Changing a nanobody against a DUF4325 domain-containing protein

The starting design is a nanobody of 121 residues, and its target is a DUF4325 domain-containing protein from Vibrionaceae, possibly just one domain of it. All structures and binding effects here come from computation, not measurement.

Target sequence: MIMKTKIAINKSDLASRRTASVERKALEEAILFGDAVEVDLESVNSISESYSDELFGVLVAKHGLDAFVKQVTILNAKESILRSIAKVIQRREIERKKPFETAENVAMA

Starting nanobody: QVQLQESGGGLVQPGGSLRLSCAASGRIRRILYTSWFRQAPGKEREFVAVAPGDGDEPFYADSVQGRFTVSRDDAKNTVYLQMNSLKPEDTAVYYCAIFAIIPGNQLELYWGQGTQVTVSA

Residues are numbered sequentially along each chain, not by an antibody scheme. The nanobody sits mainly against helices of the target. From its first binding loop, CDR1, R29 and R30 form salt bridges with the target's E79, while L32 and Y33 lie against the target's A86. From CDR2, D54 pairs with the target's R83, and V50 and F59 touch its I94. CDR3 covers a greasy patch made of the target's L65, V69, L82 and I89, and the framework residue W111 hydrogen-bonds to the target's D66.

Each step mutates the nanobody and is compared with the baseline, the best design up to that point.

The first step changes Y to A at position 33 and L to R at position 109. The variant's predicted grip is tighter than before, and it becomes the baseline. In CDR1, A33 keeps the tyrosine's contact with the target's Q90 but loses A86. In CDR3, R109 still touches the target's L65, gives up V69 and gains a salt bridge with E93. That charge pairing may help, but the pose also shifts, so neither mutation can take sole credit.

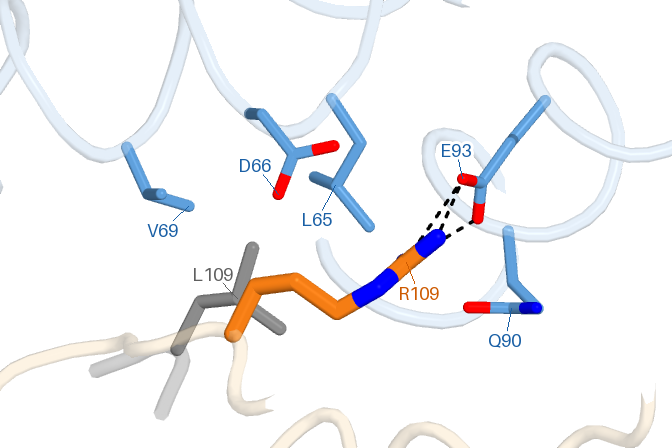
L to R at position 109 near the target's L65, V69 and E93, with the old side chain gray, the new one orange and target residues blue. Each close-up shows one of several predicted models, with close polar atoms joined by dashes; only those that persist from model to model count as bonds in the text.

Next comes F to Y at position 99, in CDR3. Against the baseline, the prediction is far worse. The phenylalanine rests on the target's L65, A86 and I89, whereas the tyrosine variant cannot be placed reliably. A hydroxyl may be costly to bury in these oily surroundings.

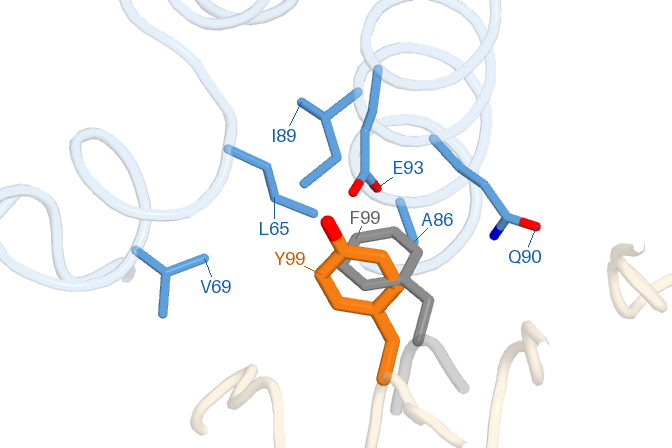
F to Y at position 99, with the target's L65, A86 and I89.

The third step changes I to L at position 101, also in CDR3. Should it be adopted, the target is expected to be held more weakly, so I101 stays. Isoleucine touches the target's E79 and L82, but leucine keeps only E79. The two are the same size, which suggests that the branching pattern matters.

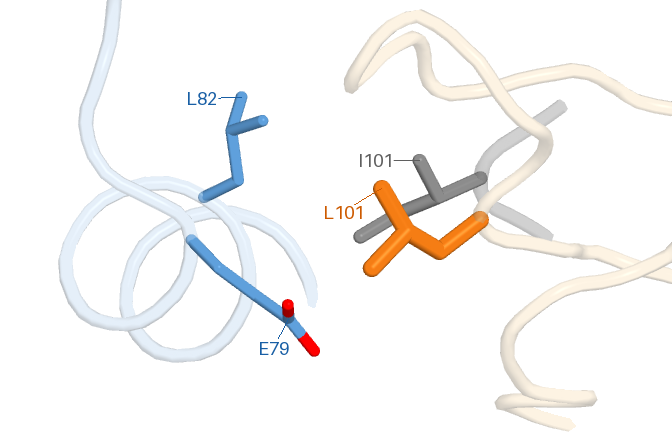
I to L at position 101, with the target's E79 and L82.

Now position 99 goes from F to L. The computation places this variant above the baseline, and it is carried forward. Leucine keeps the target's A86 and I89 and lets go of L65, while the nanobody's R109 gains a salt bridge with the target's D66. A smaller hydrophobic side chain may let its neighbours settle more comfortably.

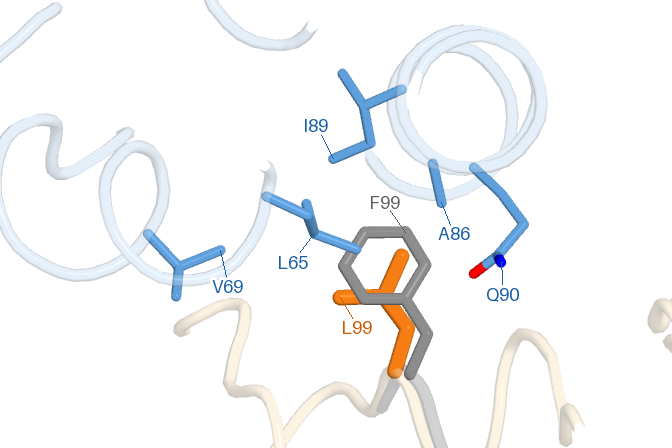
F to L at position 99, with the target's L65, A86 and I89.

The fifth step pairs A to G at position 33 with V to T at position 50, in CDR2. The modelled grip tightens, and both mutations join the baseline. G33 hardly reaches the target's Q90, and T50 leaves Q90 while staying on I94. Q90 loses its hydrogen bond to the nanobody's S35 but gains one to the backbone of L32, along with packing from L99. Making room around Q90 may be the benefit, though the mutations are not separated here.

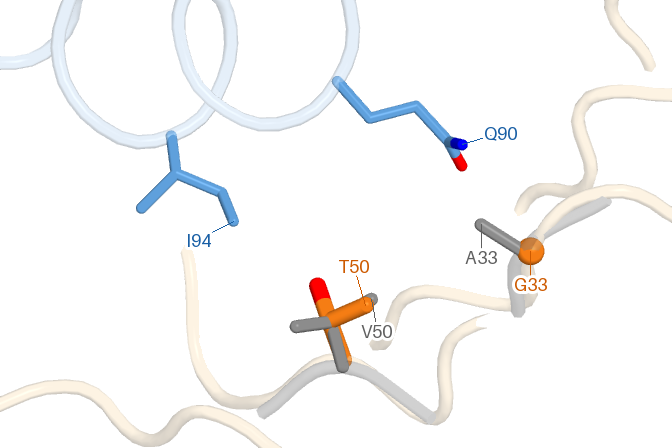
A to G at position 33 and V to T at position 50, with the target's Q90 and I94.

Then R becomes Y at position 109. The predicted result is worse than the baseline. Tyrosine lies against the target's L65, D66 and V69, but cannot reproduce arginine's salt bridges with D66 and E93. The nanobody's W111 also loses hold of D66. New contacts with the target's K97 and K98 apparently do not compensate.

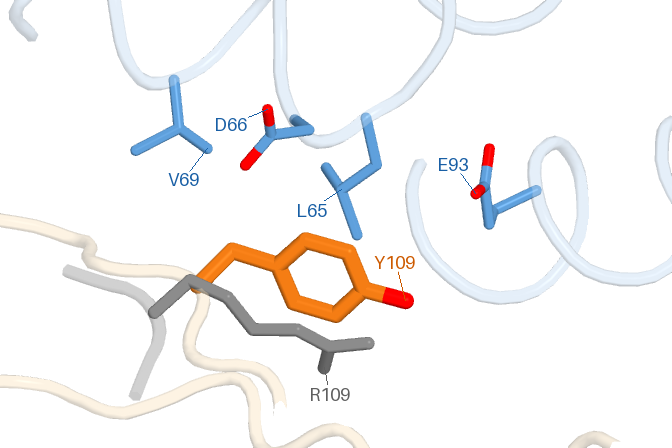
R to Y at position 109, with the target's L65, D66, V69 and E93.

The seventh step combines R to S at position 30 with R to L at position 109. With these adopted, the target is predicted to be held far more weakly. S30 hydrogen-bonds to the target's R83, replacing a salt bridge with E79. L109 touches the target's L65 and D66 without pairing with either acid. The pose shifts and the nanobody's W111 leaves D66. Losing charge pairs at both ends of the interface probably contributes.

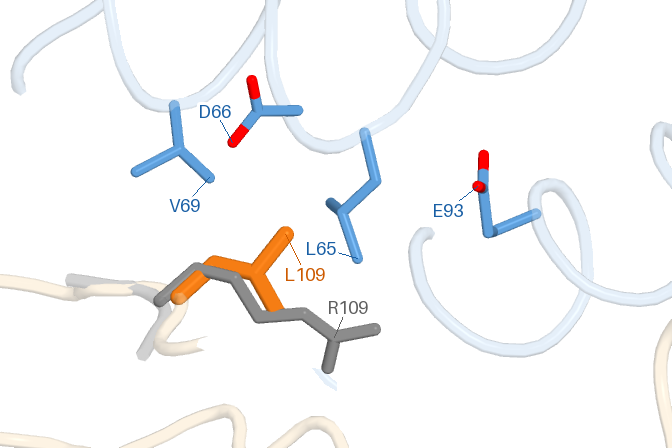
R to L at position 109, with the target's L65, D66, V69 and E93.

Next, L to F at position 99 comes with L to G at position 107, in CDR3. Modelling ranks the pair far below the baseline. The leucines had covered the target's L82, A86, I89 and Q90, and the variant has no dependable pose. Glycine removes the side chain that met L82 and may loosen the loop.

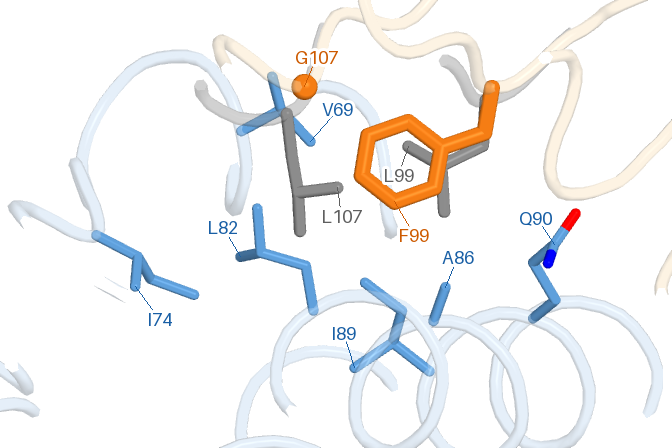
L to F at position 99 and L to G at position 107, laid onto the earlier design's pose near the target's L82, A86 and I89.

The ninth step tries L to F at position 99 with E to G at position 108. The predicted grip is looser than before. F99 adds the target's L65 to the leucine's contacts, while position 108 only grazes the target's V69 either way. These contacts do not explain the decline, although it agrees with the earlier preference for leucine at 99.

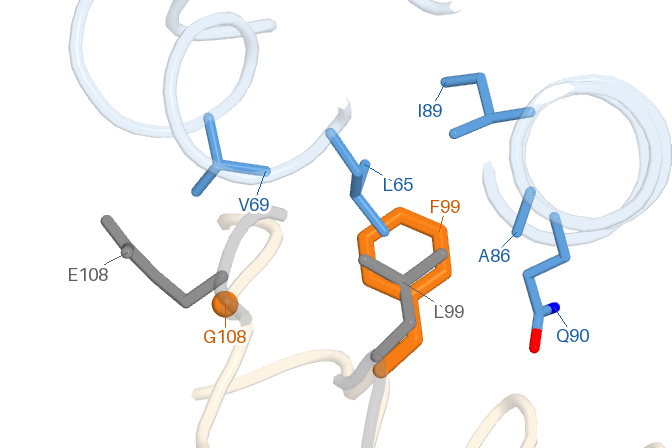
L to F at position 99 and E to G at position 108 near the target's L65, V69 and I89, with the old binder laid onto the new pose.

Position 107 then changes alone, from L to W. Relative to the baseline, the computed result is far worse. Leucine touches the target's L82, whereas tryptophan also reaches F68, I74, I85 and I89. Meanwhile the nanobody's L99 loses I89. The large ring may crowd its neighbour, a reminder that touching more of the target need not mean fitting better.

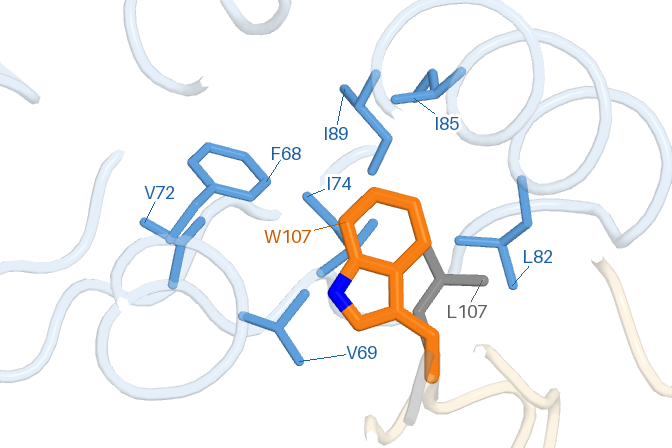
L to W at position 107, with the target's F68, I74, L82, I85 and I89.

The eleventh step changes L to M at position 32 and G to R at position 33. Adopting both is expected to weaken the hold greatly. L32 had rested on the target's R83 and A86, with its backbone bonded to Q90, but the variant finds no convincing position. Arginine may be too bulky for glycine's place, though methionine could share the blame.

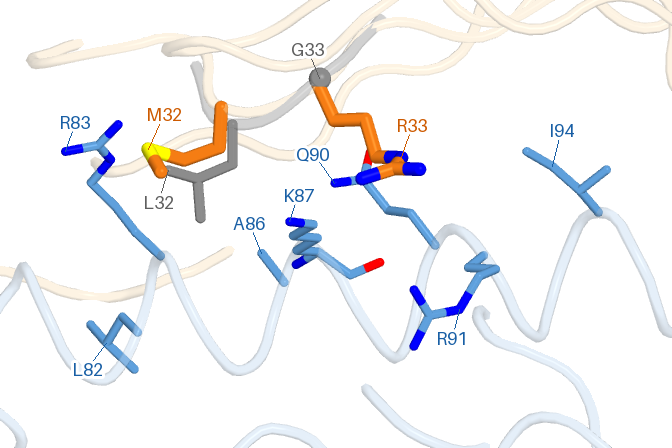
L to M at position 32 and G to R at position 33, laid onto the earlier design's pose near the target's R83, A86 and Q90.

Next is R to F at position 109. The calculation puts it far below the baseline. Like tyrosine, phenylalanine touches the target's L65, D66 and V69 and forfeits both salt bridges. The backbone bond from the nanobody's L32 to the target's Q90 also goes. Both aromatic single mutants suggest that packing cannot replace charge here.

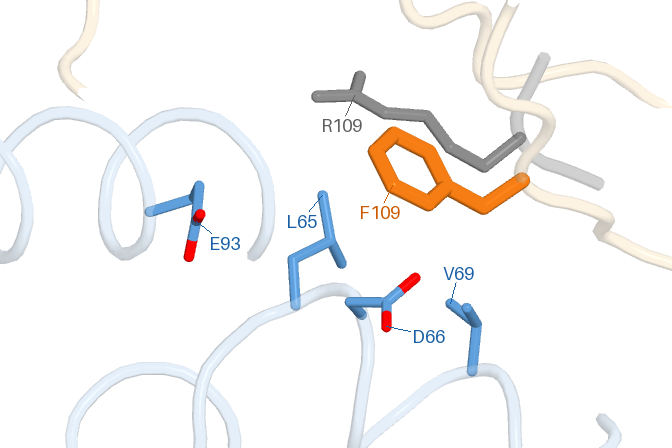
R to F at position 109, with the target's L65, D66, V69 and E93.

The thirteenth step moves the charge, with L to R at position 107 and R to Q at position 109. The predicted grip is far looser, and no trustworthy pose emerges. Position 107 had faced the target's hydrophobic L82, an unlikely partner for arginine, and neutral glutamine cannot form salt bridges with the target's D66 and E93. Either could be responsible.

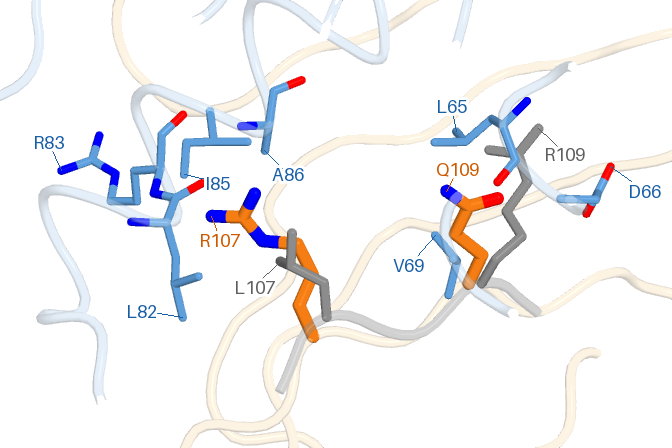
L to R at position 107 and R to Q at position 109, laid onto the earlier design's pose near the target's D66 and L82.

In CDR2, the next mutations are G to D at position 53 and F to I at position 59. The prediction is better than the baseline, and both are kept. G53 had no stable contact, whereas D53 forms a salt bridge with the target's R83. I59 rests on the target's I94, as phenylalanine did. The new charge pair is a plausible explanation, but it is not tested alone.

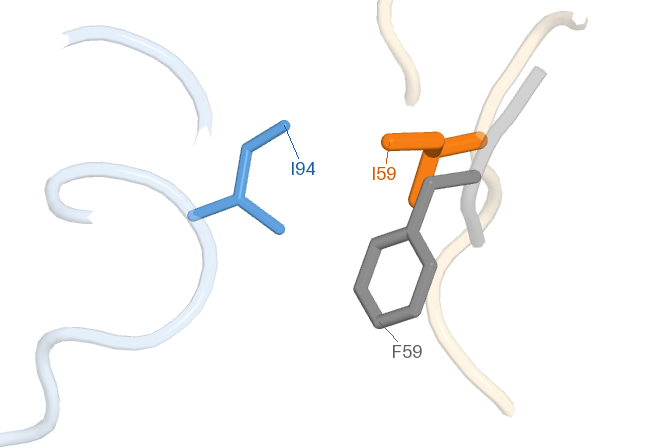
F to I at position 59, with the target's I94.

The fifteenth step changes L to H at position 99 and L to M at position 107. Should these be adopted, the modelled hold becomes far weaker. H99 keeps the target's I89 but loses A86 and Q90, while M107 spreads from L82 onto I74, A86 and I89. The pose shifts, and despite gains elsewhere, the nanobody's L32 loses its bond to Q90. Polar histidine may suit this patch poorly, and methionine may intrude on its space.

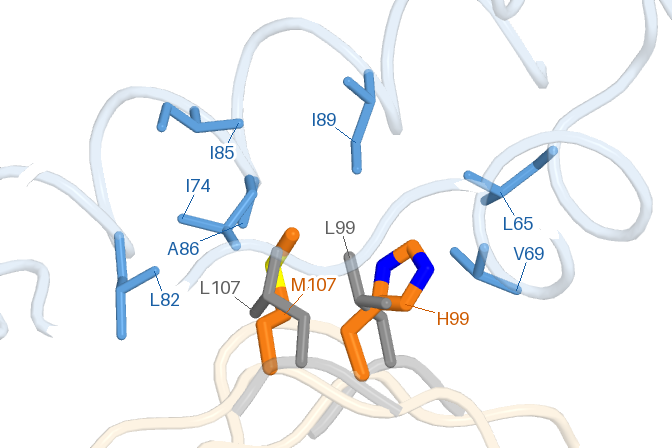
L to H at position 99 and L to M at position 107, with the target's L82, A86 and I89.

Then R to E at position 30 accompanies R to Y at position 109. The pair is computed to rank far below the baseline. E30 pairs with the target's R83 but now sits beside the like-charged E79, and Y109 again lacks the salt bridges. The pose shifts: the nanobody's R29 picks up E79, while its D56 loses the target's K87. Tyrosine alone cost less on an earlier baseline, hinting that the charge reversal adds harm.

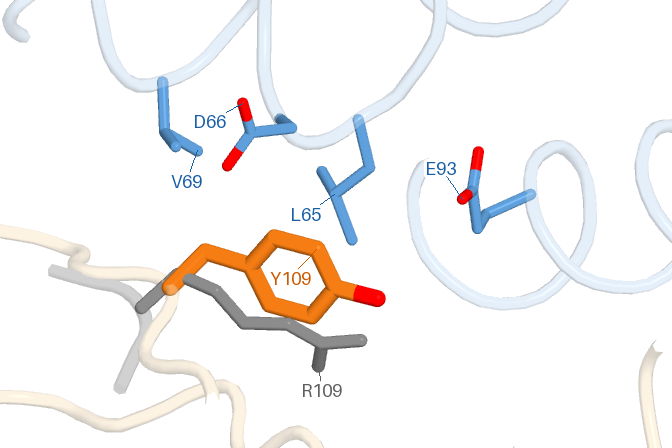
R to Y at position 109, with the target's L65, D66, V69 and E93.

The seventeenth step changes G to S at position 33. The predicted grip is looser than before, so glycine stays. Serine touches and hydrogen-bonds to the target's Q90, but Q90 loses the backbone bond from the nanobody's L32 and the packing from L99. Even a small side chain seems to displace a more useful arrangement.

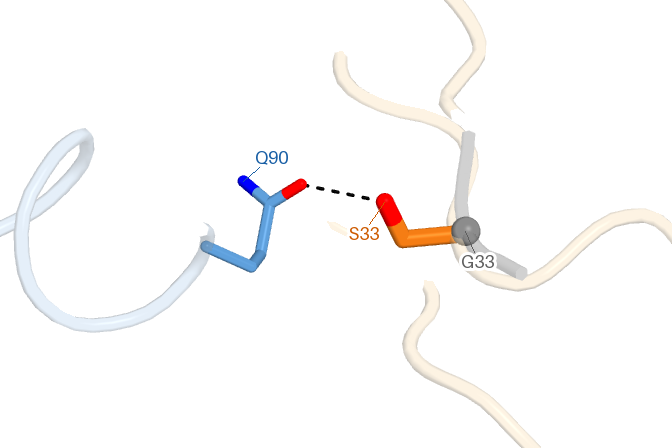
G to S at position 33, with the target's Q90.

The best design is the one from step fourteen, carrying G33, T50, D53, I59, L99 and R109. It is predicted to bind far better than the start, with a confidently modelled interface.

Final nanobody: QVQLQESGGGLVQPGGSLRLSCAASGRIRRILGTSWFRQAPGKEREFVATAPDDGDEPIYADSVQGRFTVSRDDAKNTVYLQMNSLKPEDTAVYYCAILAIIPGNQLERYWGQGTQVTVSA

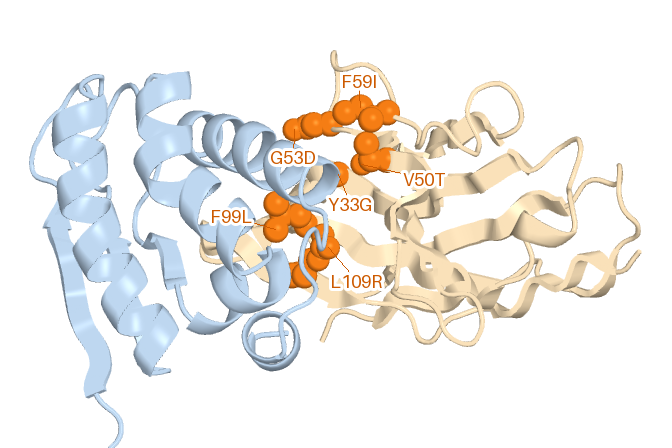
The whole final complex, with the target pale blue, the nanobody pale orange and side chains that differ from the start as orange spheres.

For this target, the predictions favor a core of modest hydrophobic side chains flanked by matched charges. The core uses the nanobody's L99 against the target's A86, I89 and Q90, with I101 and L107 against L82. Nearby, the nanobody's F47, T50 and I59 cover the target's I94. Glycine at position 33 appears to leave room for the backbone of L32 to bond with the target's Q90.

Among the charges, the best support is for arginine at 109, which bridges the target's D66 and E93 while W111 also holds D66. The nanobody's R30 pairs with the target's E79, and its D53 and D56 with the target's R83 and K87, though none is tested alone.

The predictions argue against aromatic or polar residues at 99, leucine at 101, a bulky ring at 107, a side chain at 33, and giving up the positive charge at 109. Extra contacts tend not to pay when they displace those that already fit.